# Substitutions in a minibinder directed at TsaE

The target was the tRNA threonylcarbamoyladenosine biosynthesis protein TsaE from Flavobacteriales.

Target sequence: MYSYKAHTVDDLIKPAKKIVSLINDHSIFTFKGDMGSGKTTLIGVVCKLLETEPASSPTYAIINSYKSTKIGDVFHFDCYRLNNQNEAIESGLDEIIYSGSPCFIEWADKIQNLLPNKFVEVKIEPHNTYRTITITL

Starting minibinder, 80 residues: SEEILRILQEIYNELQRMAHASKNEDETVFNFLLVEPVRMLMYLVGALDEGDYKEAEEIIKAAKKHWKDIEEAYEKLKNQ

Predicted complex (target, then binder):
């Protein structure tokens, strides 16, 4: 378990670098925290550090794809608007989760039954003047 | 609501490209902070379409808190 204190959003760089260091040994990363807690920002920084390029979609999508010449495909799931797990399966989330490609998952409780037994949990907890980022293997 | 979501997706994609083109760590963090309000607007459109006004209120509260993070990050970037 790794713990980081973030007083400003710049303090997200250290936990982001730690997440990058875990990519070779882990593929599934869940991000827990309230809306606006920094989950999307942290994922974005991780994707930038992985030297990925975003793949655009003409419509709002649950799955955001990135490509890196170094590590291949990387996926960011935003499950906020999923109504049920059948929507996740119809979108191909289950196939991607078990593909071995890195997956960064927001609102993973929406797809809890699709998750493997082993995944990295990244938790962002607010305090009055700072946030705690906890990475649990 | 479909046309609004399409426009928001286009803005989201452009902000993502700008964030990925950032020159340094401070710009990277700041630019990814700007992506968040667009996603919150997409969630808000969805909540309003479903008539879930409690969810809509929670999204608005989160957006107000997030704006403070943007202001703080901008002030730091401006002073460098």

Every structure and binding outcome below was predicted by computer, not measured.

## 1. V29I and H66P

The mutant carrying V29I and H66P had higher predicted affinity than the starting design. In binder helix 2, V29 had rested against target V9, D10 and I13, whereas the larger isoleucine kept only V9. Position 66, in helix 3, grazed target G36 before and after. Nearby, binder K65 gained a hydrogen bond to the backbone of target M35, although the substituted residues' own contacts did not explain the improvement. This mutant became the incumbent.

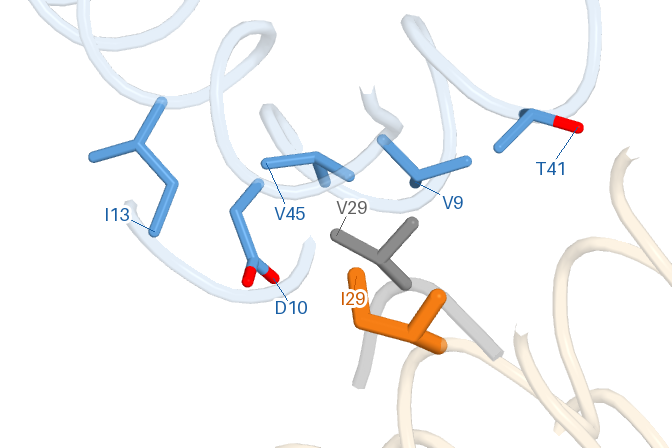
V29I near target V9, D10 and I13, with the old side chain gray, the new one orange and target residues blue. Only one of the repeated predictions is pictured each time, with dashes for its possible hydrogen bonds; a bond that most other predictions lack is treated as absent in the text.

## 2. R17D and D69T

Together, R17D and D69T were predicted to weaken binding. Binder D69, in helix 3, had touched target V9 and formed a salt bridge with target R131. Threonine kept a hydrogen bond to the arginine but offered no complementary charge, a plausible cost. The charge reversal at position 17 in helix 1, which only brushed target P54, may also have contributed. The incumbent stayed.

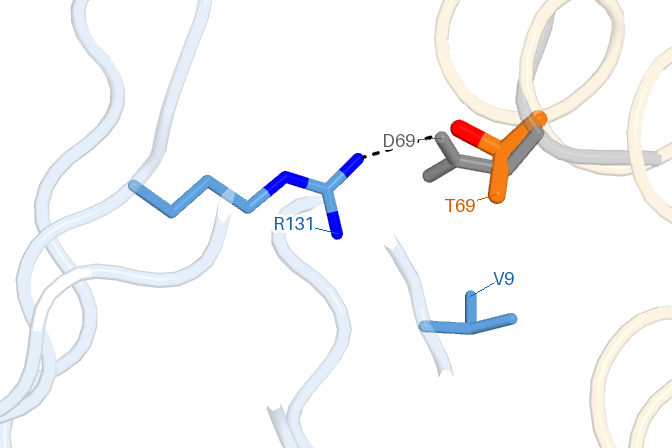
D69T with target V9 and R131.

## 3. A62V and K76Y

Combining A62V with K76Y left predicted affinity essentially unchanged. In binder helix 3, valine lay against target M35 as alanine had. Tyrosine replaced the salt bridge between binder K76 and target D10 with a hydrogen bond and packing, suggesting that this charge pair was dispensable. Neither substitution was kept.

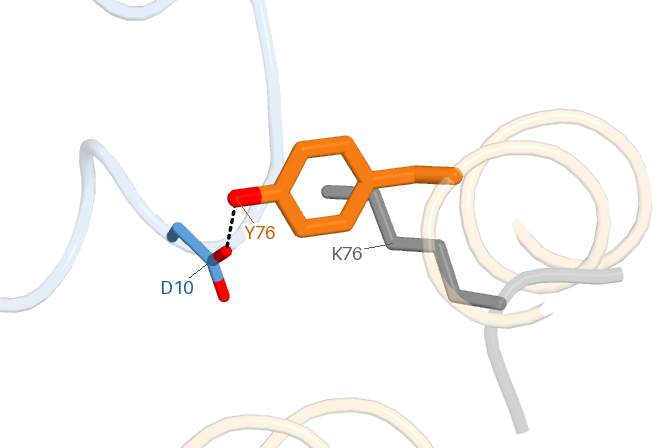
K76Y beside target D10, with the old binder laid onto the new pose.

## 4. E25F and D69E

Predicted affinity was much lower with E25F and D69E. Binder E25, in helix 2, had made little contact, whereas phenylalanine reached the hydrophobic target residues I13, V45 and L49. Meanwhile E69 lost the salt bridge to target R131 despite keeping its charge, perhaps because the longer side chain misplaced the carboxylate. The new hydrophobic contacts did not rescue the mutant, and it was discarded.

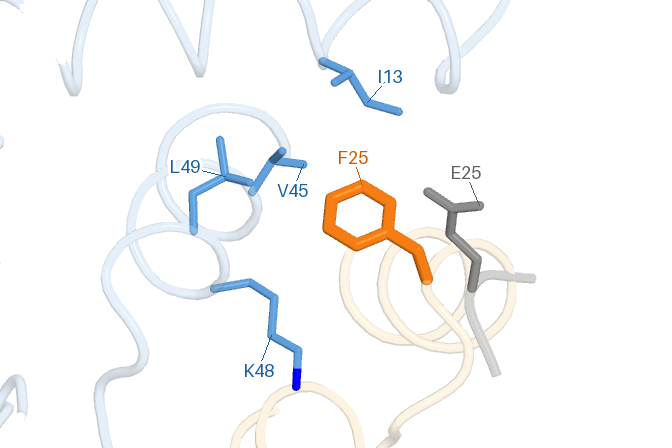
E25F among target I13, V45, K48 and L49.

## 5. D26H and R39K

D26H and R39K, both in helix 2, were predicted to strengthen binding. Binder D26 had lacked a stable partner and, in the starting design, had lain near the like charge of target D10. Histidine instead lay against D10 and hydrogen-bonded to it.

Binder R39 had paired with target D78. Lysine kept that salt bridge, added another to E106 and hydrogen-bonded to T40, so its compact ammonium group appeared to suit this acidic site. Binder Y43 also gained a hydrogen bond to target W107. Either substitution could have driven the gain, and both entered the incumbent.

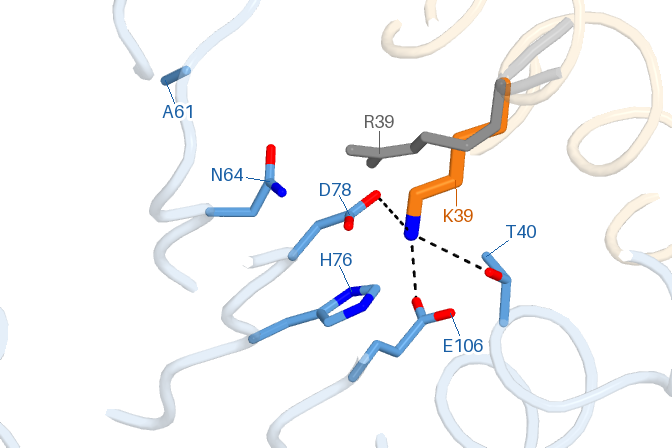
R39K with target T40, D78, E106 and their neighbors.

## 6. T28V and D69I

The T28V and D69I mutant had lower predicted affinity. In binder helix 2, valine preserved threonine's packing against target K48. Isoleucine at binder position 69, however, lost the salt bridge and scarcely reached target V9 or R131. Every replacement of D69 had now broken that bridge and accompanied a decline, implicating the aspartate without isolating it. The incumbent was retained.

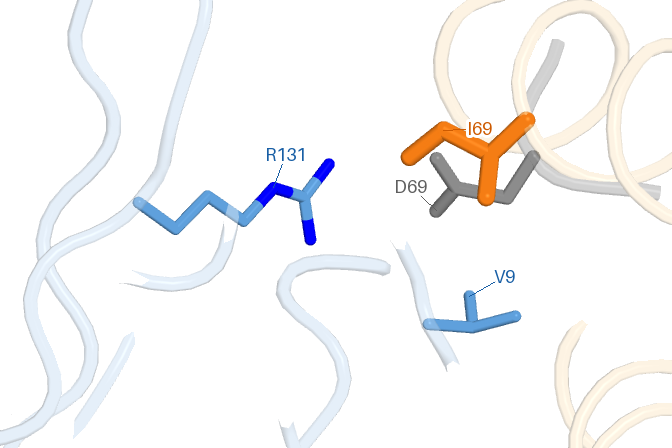
D69I near target V9 and R131.

## 7. Q16F and Y43F

Introducing Q16F and Y43F was predicted to weaken binding. In binder helix 1, phenylalanine exchanged the hydrogen bond from Q16 to target Y66 for packing. In helix 2, F43 still lay against target M35, D78 and Y80 and also reached R81, but without a hydroxyl it lost the hydrogen bonds to D78 and W107. The missing polar contacts probably mattered, and the mutant was set aside.

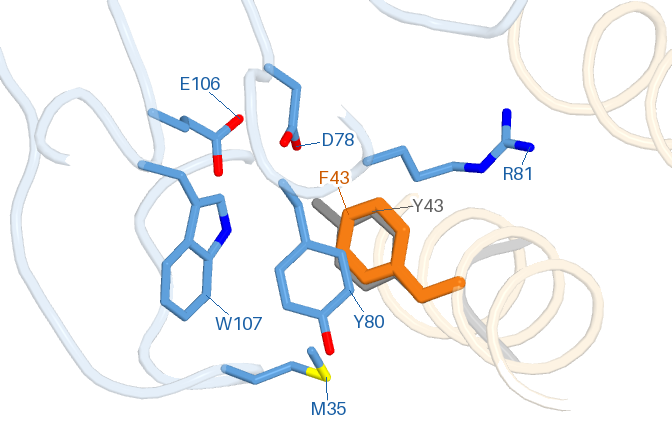
Y43F with target M35, D78, Y80 and W107 among the surrounding residues.

## 8. A21Q and S22W

With A21Q and S22W, predicted affinity fell sharply. Binder position 21, at the end of helix 1, lost its faint contact with target K48. In the adjoining loop, W22 kept the backbone hydrogen bond to K48, but binder H20 lost its own, and binder F32 lost contact with target V45 and K48. The bulky indole may have disturbed the fit around this lysine. The incumbent stood.

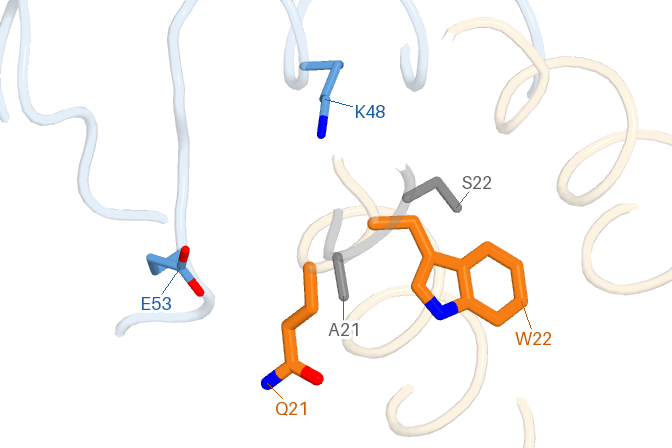
S22W and A21Q near target K48 and E53.

## 9. A21R and K76R

A21R with K76R made no appreciable difference to predicted affinity. Binder R21, like the earlier glutamine, found no lasting target partner. Its apparent tolerance pointed to S22W as the likelier cause of the preceding loss. Binder R76 conserved the salt bridge to target D10 and added packing against T8 without evident benefit. Neither was carried forward.

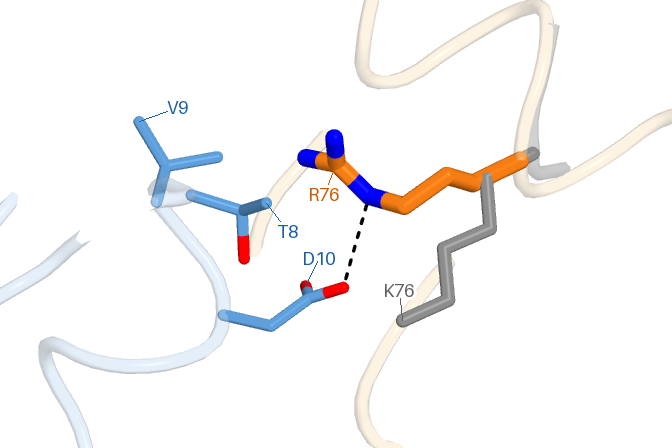
K76R beside target T8, V9 and D10.

## 10. A62H and P66Y

The helix 3 substitutions A62H and P66Y were predicted to weaken binding greatly. Histidine still met target M35, and tyrosine pressed against target G36, which proline had only skimmed. Binder K65 lost its contact with G36. Since valine had been tolerated at position 62, the two larger rings may have crowded this target loop. The mutant was dropped.

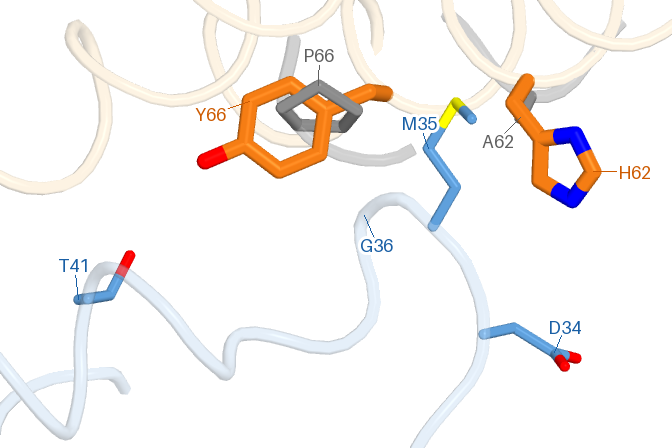
A62H and P66Y near target D34, M35 and G36.

## 11. Q9E and L33F

Predicted affinity was far lower for Q9E with L33F. Binder Q9, in helix 1, had hydrogen-bonded to the backbone of target Y60 and A61. Glutamate still touched T59 and Y60 but lost those bonds, consistent with a carboxylate's inability to donate hydrogen bonds. In helix 2, F33 contacted target V9 and T41 as leucine had, although its bulk may have carried a separate cost. The incumbent remained.

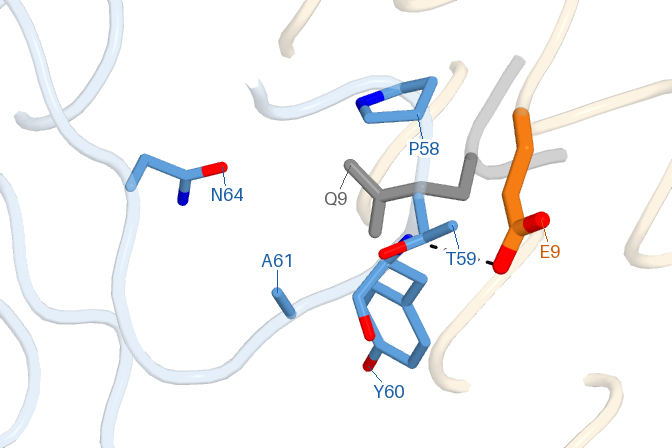
Q9E beside target T59, Y60 and A61.

## 12. L33I and G46D

L33I and G46D left predicted affinity about the same. In binder helix 2, isoleucine kept contact with target T41 but lost V9, suggesting some latitude for aliphatic side chains of this size. Aspartate at position 46 remained, like glycine, only marginally in touch with target R81 and formed no salt bridge. Neither was adopted.

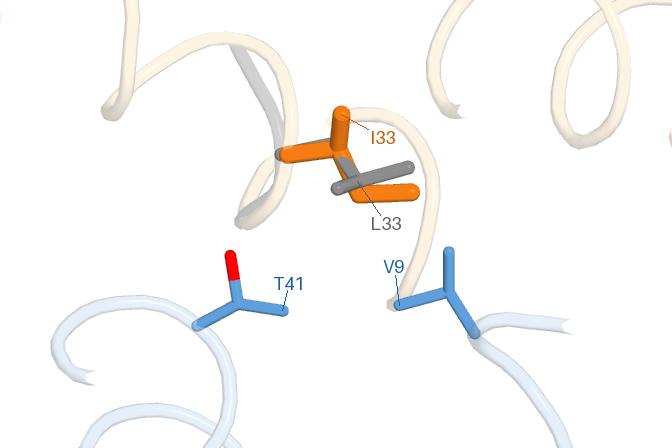
L33I with target V9 and T41.

## 13. L33P and M42K

The L33P and M42K mutant was predicted to bind far more weakly. No reliable bound arrangement emerged, so its contacts could not be interpreted. Binder L33 had rested on target V9 and T41, while M42 had lightly touched target Y60 and R81. Proline lacks a backbone amide hydrogen and may have disrupted helix 2, though a cost from lysine could not be excluded. The mutant was discarded.

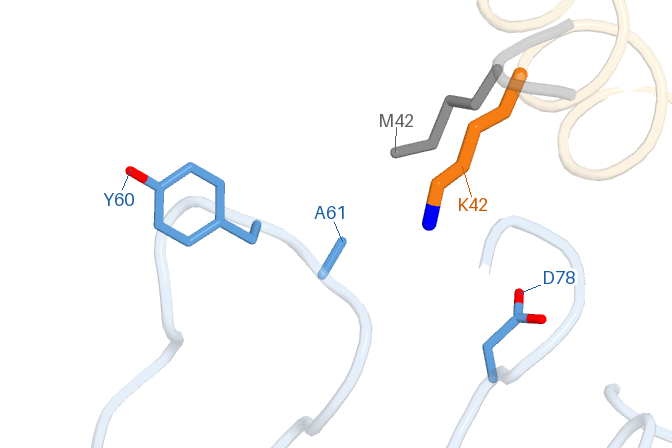
M42K with target Y60, A61 and D78.

## 14. N13D and R17K

Predicted affinity was higher with N13D and R17K, both in binder helix 1. Neither original residue had a consistent target contact in the incumbent, and D13 and K17 merely approached target S56 and P54, respectively. These contacts did not explain the gain. Opposite charges spaced about a helical turn apart can stabilize a helix, but that remained conjecture here. This mutant became the incumbent.

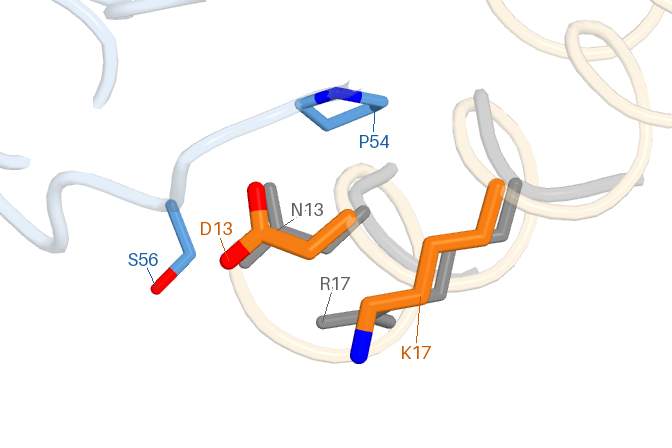
N13D and R17K near target P54 and S56.

## 15. I29L and L33K

I29L and L33K were predicted to weaken binding. Leucine at binder position 29 kept target V9 and D10 but lost I13. Binder K33 still reached target V9 and T41, yet brought a positive charge close to target R131, where repulsion was a likely penalty. Binder H26 also lost its hydrogen bond to target D10. The incumbent held.

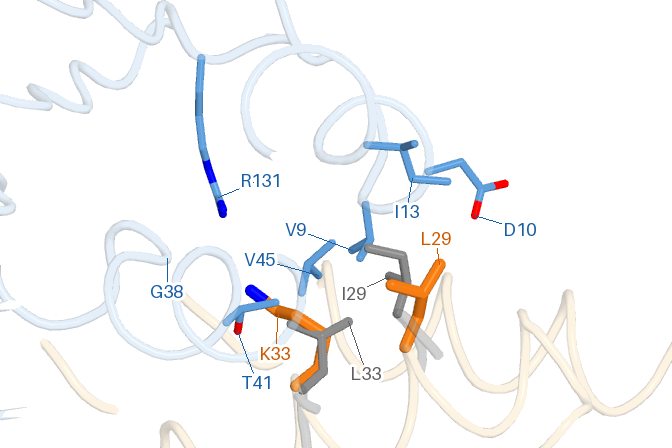
I29L and L33K with target V9, D10, I13, T41 and R131.

## 16. Q16N and K76L

Q16N with K76L had no clear effect on predicted affinity. Asparagine formed a hydrogen bond to target Y66, which binder Q16 had only grazed in this incumbent. Leucine gave up binder K76's hydrogen bond to target T8 and salt bridge to D10, leaving just packing against D10. Position 76 again appeared permissive, and neither substitution was kept.

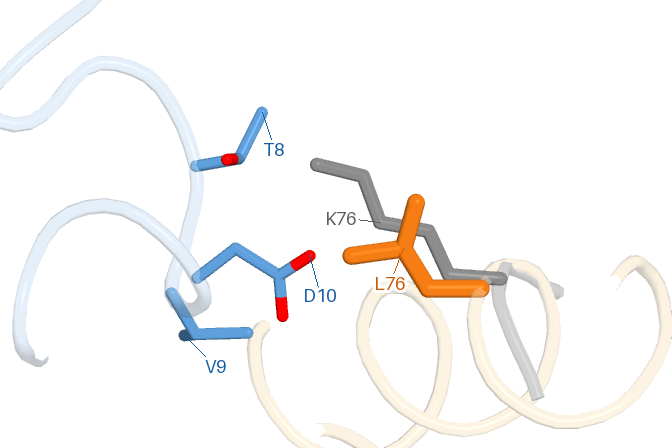
K76L near target T8, V9 and D10.

## 17. E36L and E50D

Predicted affinity was lower after E36L and E50D, both in binder helix 2. E36 had hydrogen-bonded to the backbone and side chain of target T41. Leucine could do neither and made only glancing contact with target G36 and T40. Binder D50 gained a salt bridge to target R81, which apparently did not compensate. The incumbent was retained.

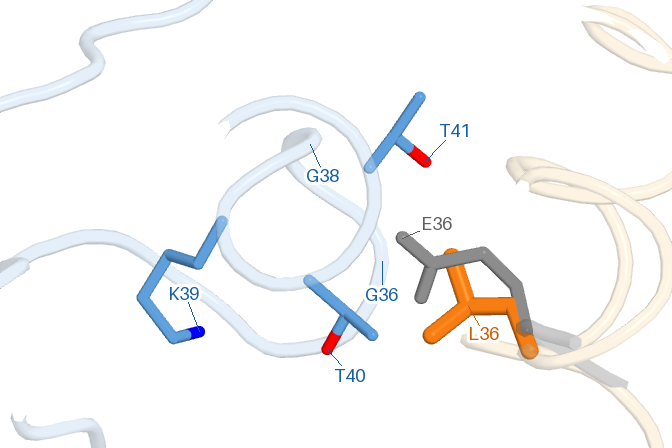
E36L beside target G36, T40 and T41.

## What the predictions favor

The best design was the mutant from trial 14, carrying N13D, R17K, D26H, V29I, R39K and H66P. Its predicted affinity was much higher than that of the starting design, and its interface was modelled with confidence.

Final sequence: SEEILRILQEIYDELQKMAHASKNEHETIFNFLLVEPVKMLMYLVGALDEGDYKEAEEIIKAAKKPWKDIEEAYEKLKNQ

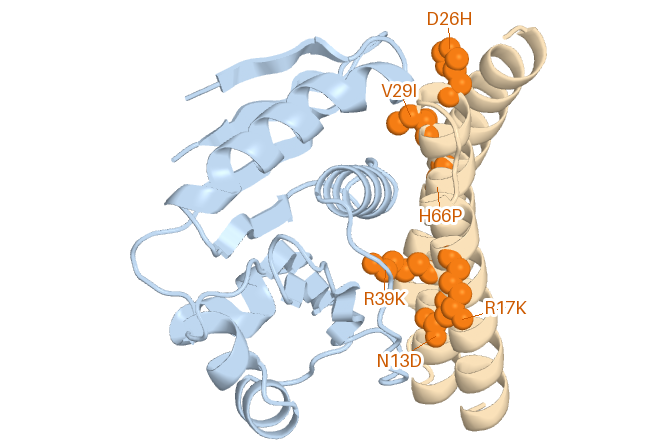
The final complex, with the target pale blue, the binder pale orange and side chains differing from the start as orange spheres.

Because substitutions came in pairs, individual preferences remained inferences. Binder helix 2 carried much of the interface. The predictions favored aliphatic residues at positions 29 and 33, facing target V9, I13 and T41, alongside the untested F32 against target G44 and V45. They also favored polar partners along this helix: histidine at 26 for target D10, glutamate at 36 for T41, lysine at 39 for D78 and E106, and tyrosine at 43 for D78 and W107.

On the flanking helices, the favored residues were glutamine at binder position 9 for the backbone around target A61, aspartate at 69 for target R131, and compact side chains at 62 and 66 against target M35 and G36. The pairing of binder D13 and K17 was favored for unclear reasons, while position 76 accepted varied chemistry.

The predictions argued against bulky rings at binder positions 22, 62 and 66, proline or positive charge at 33, and trading established hydrogen bonds or the R131 salt bridge for hydrophobic contact.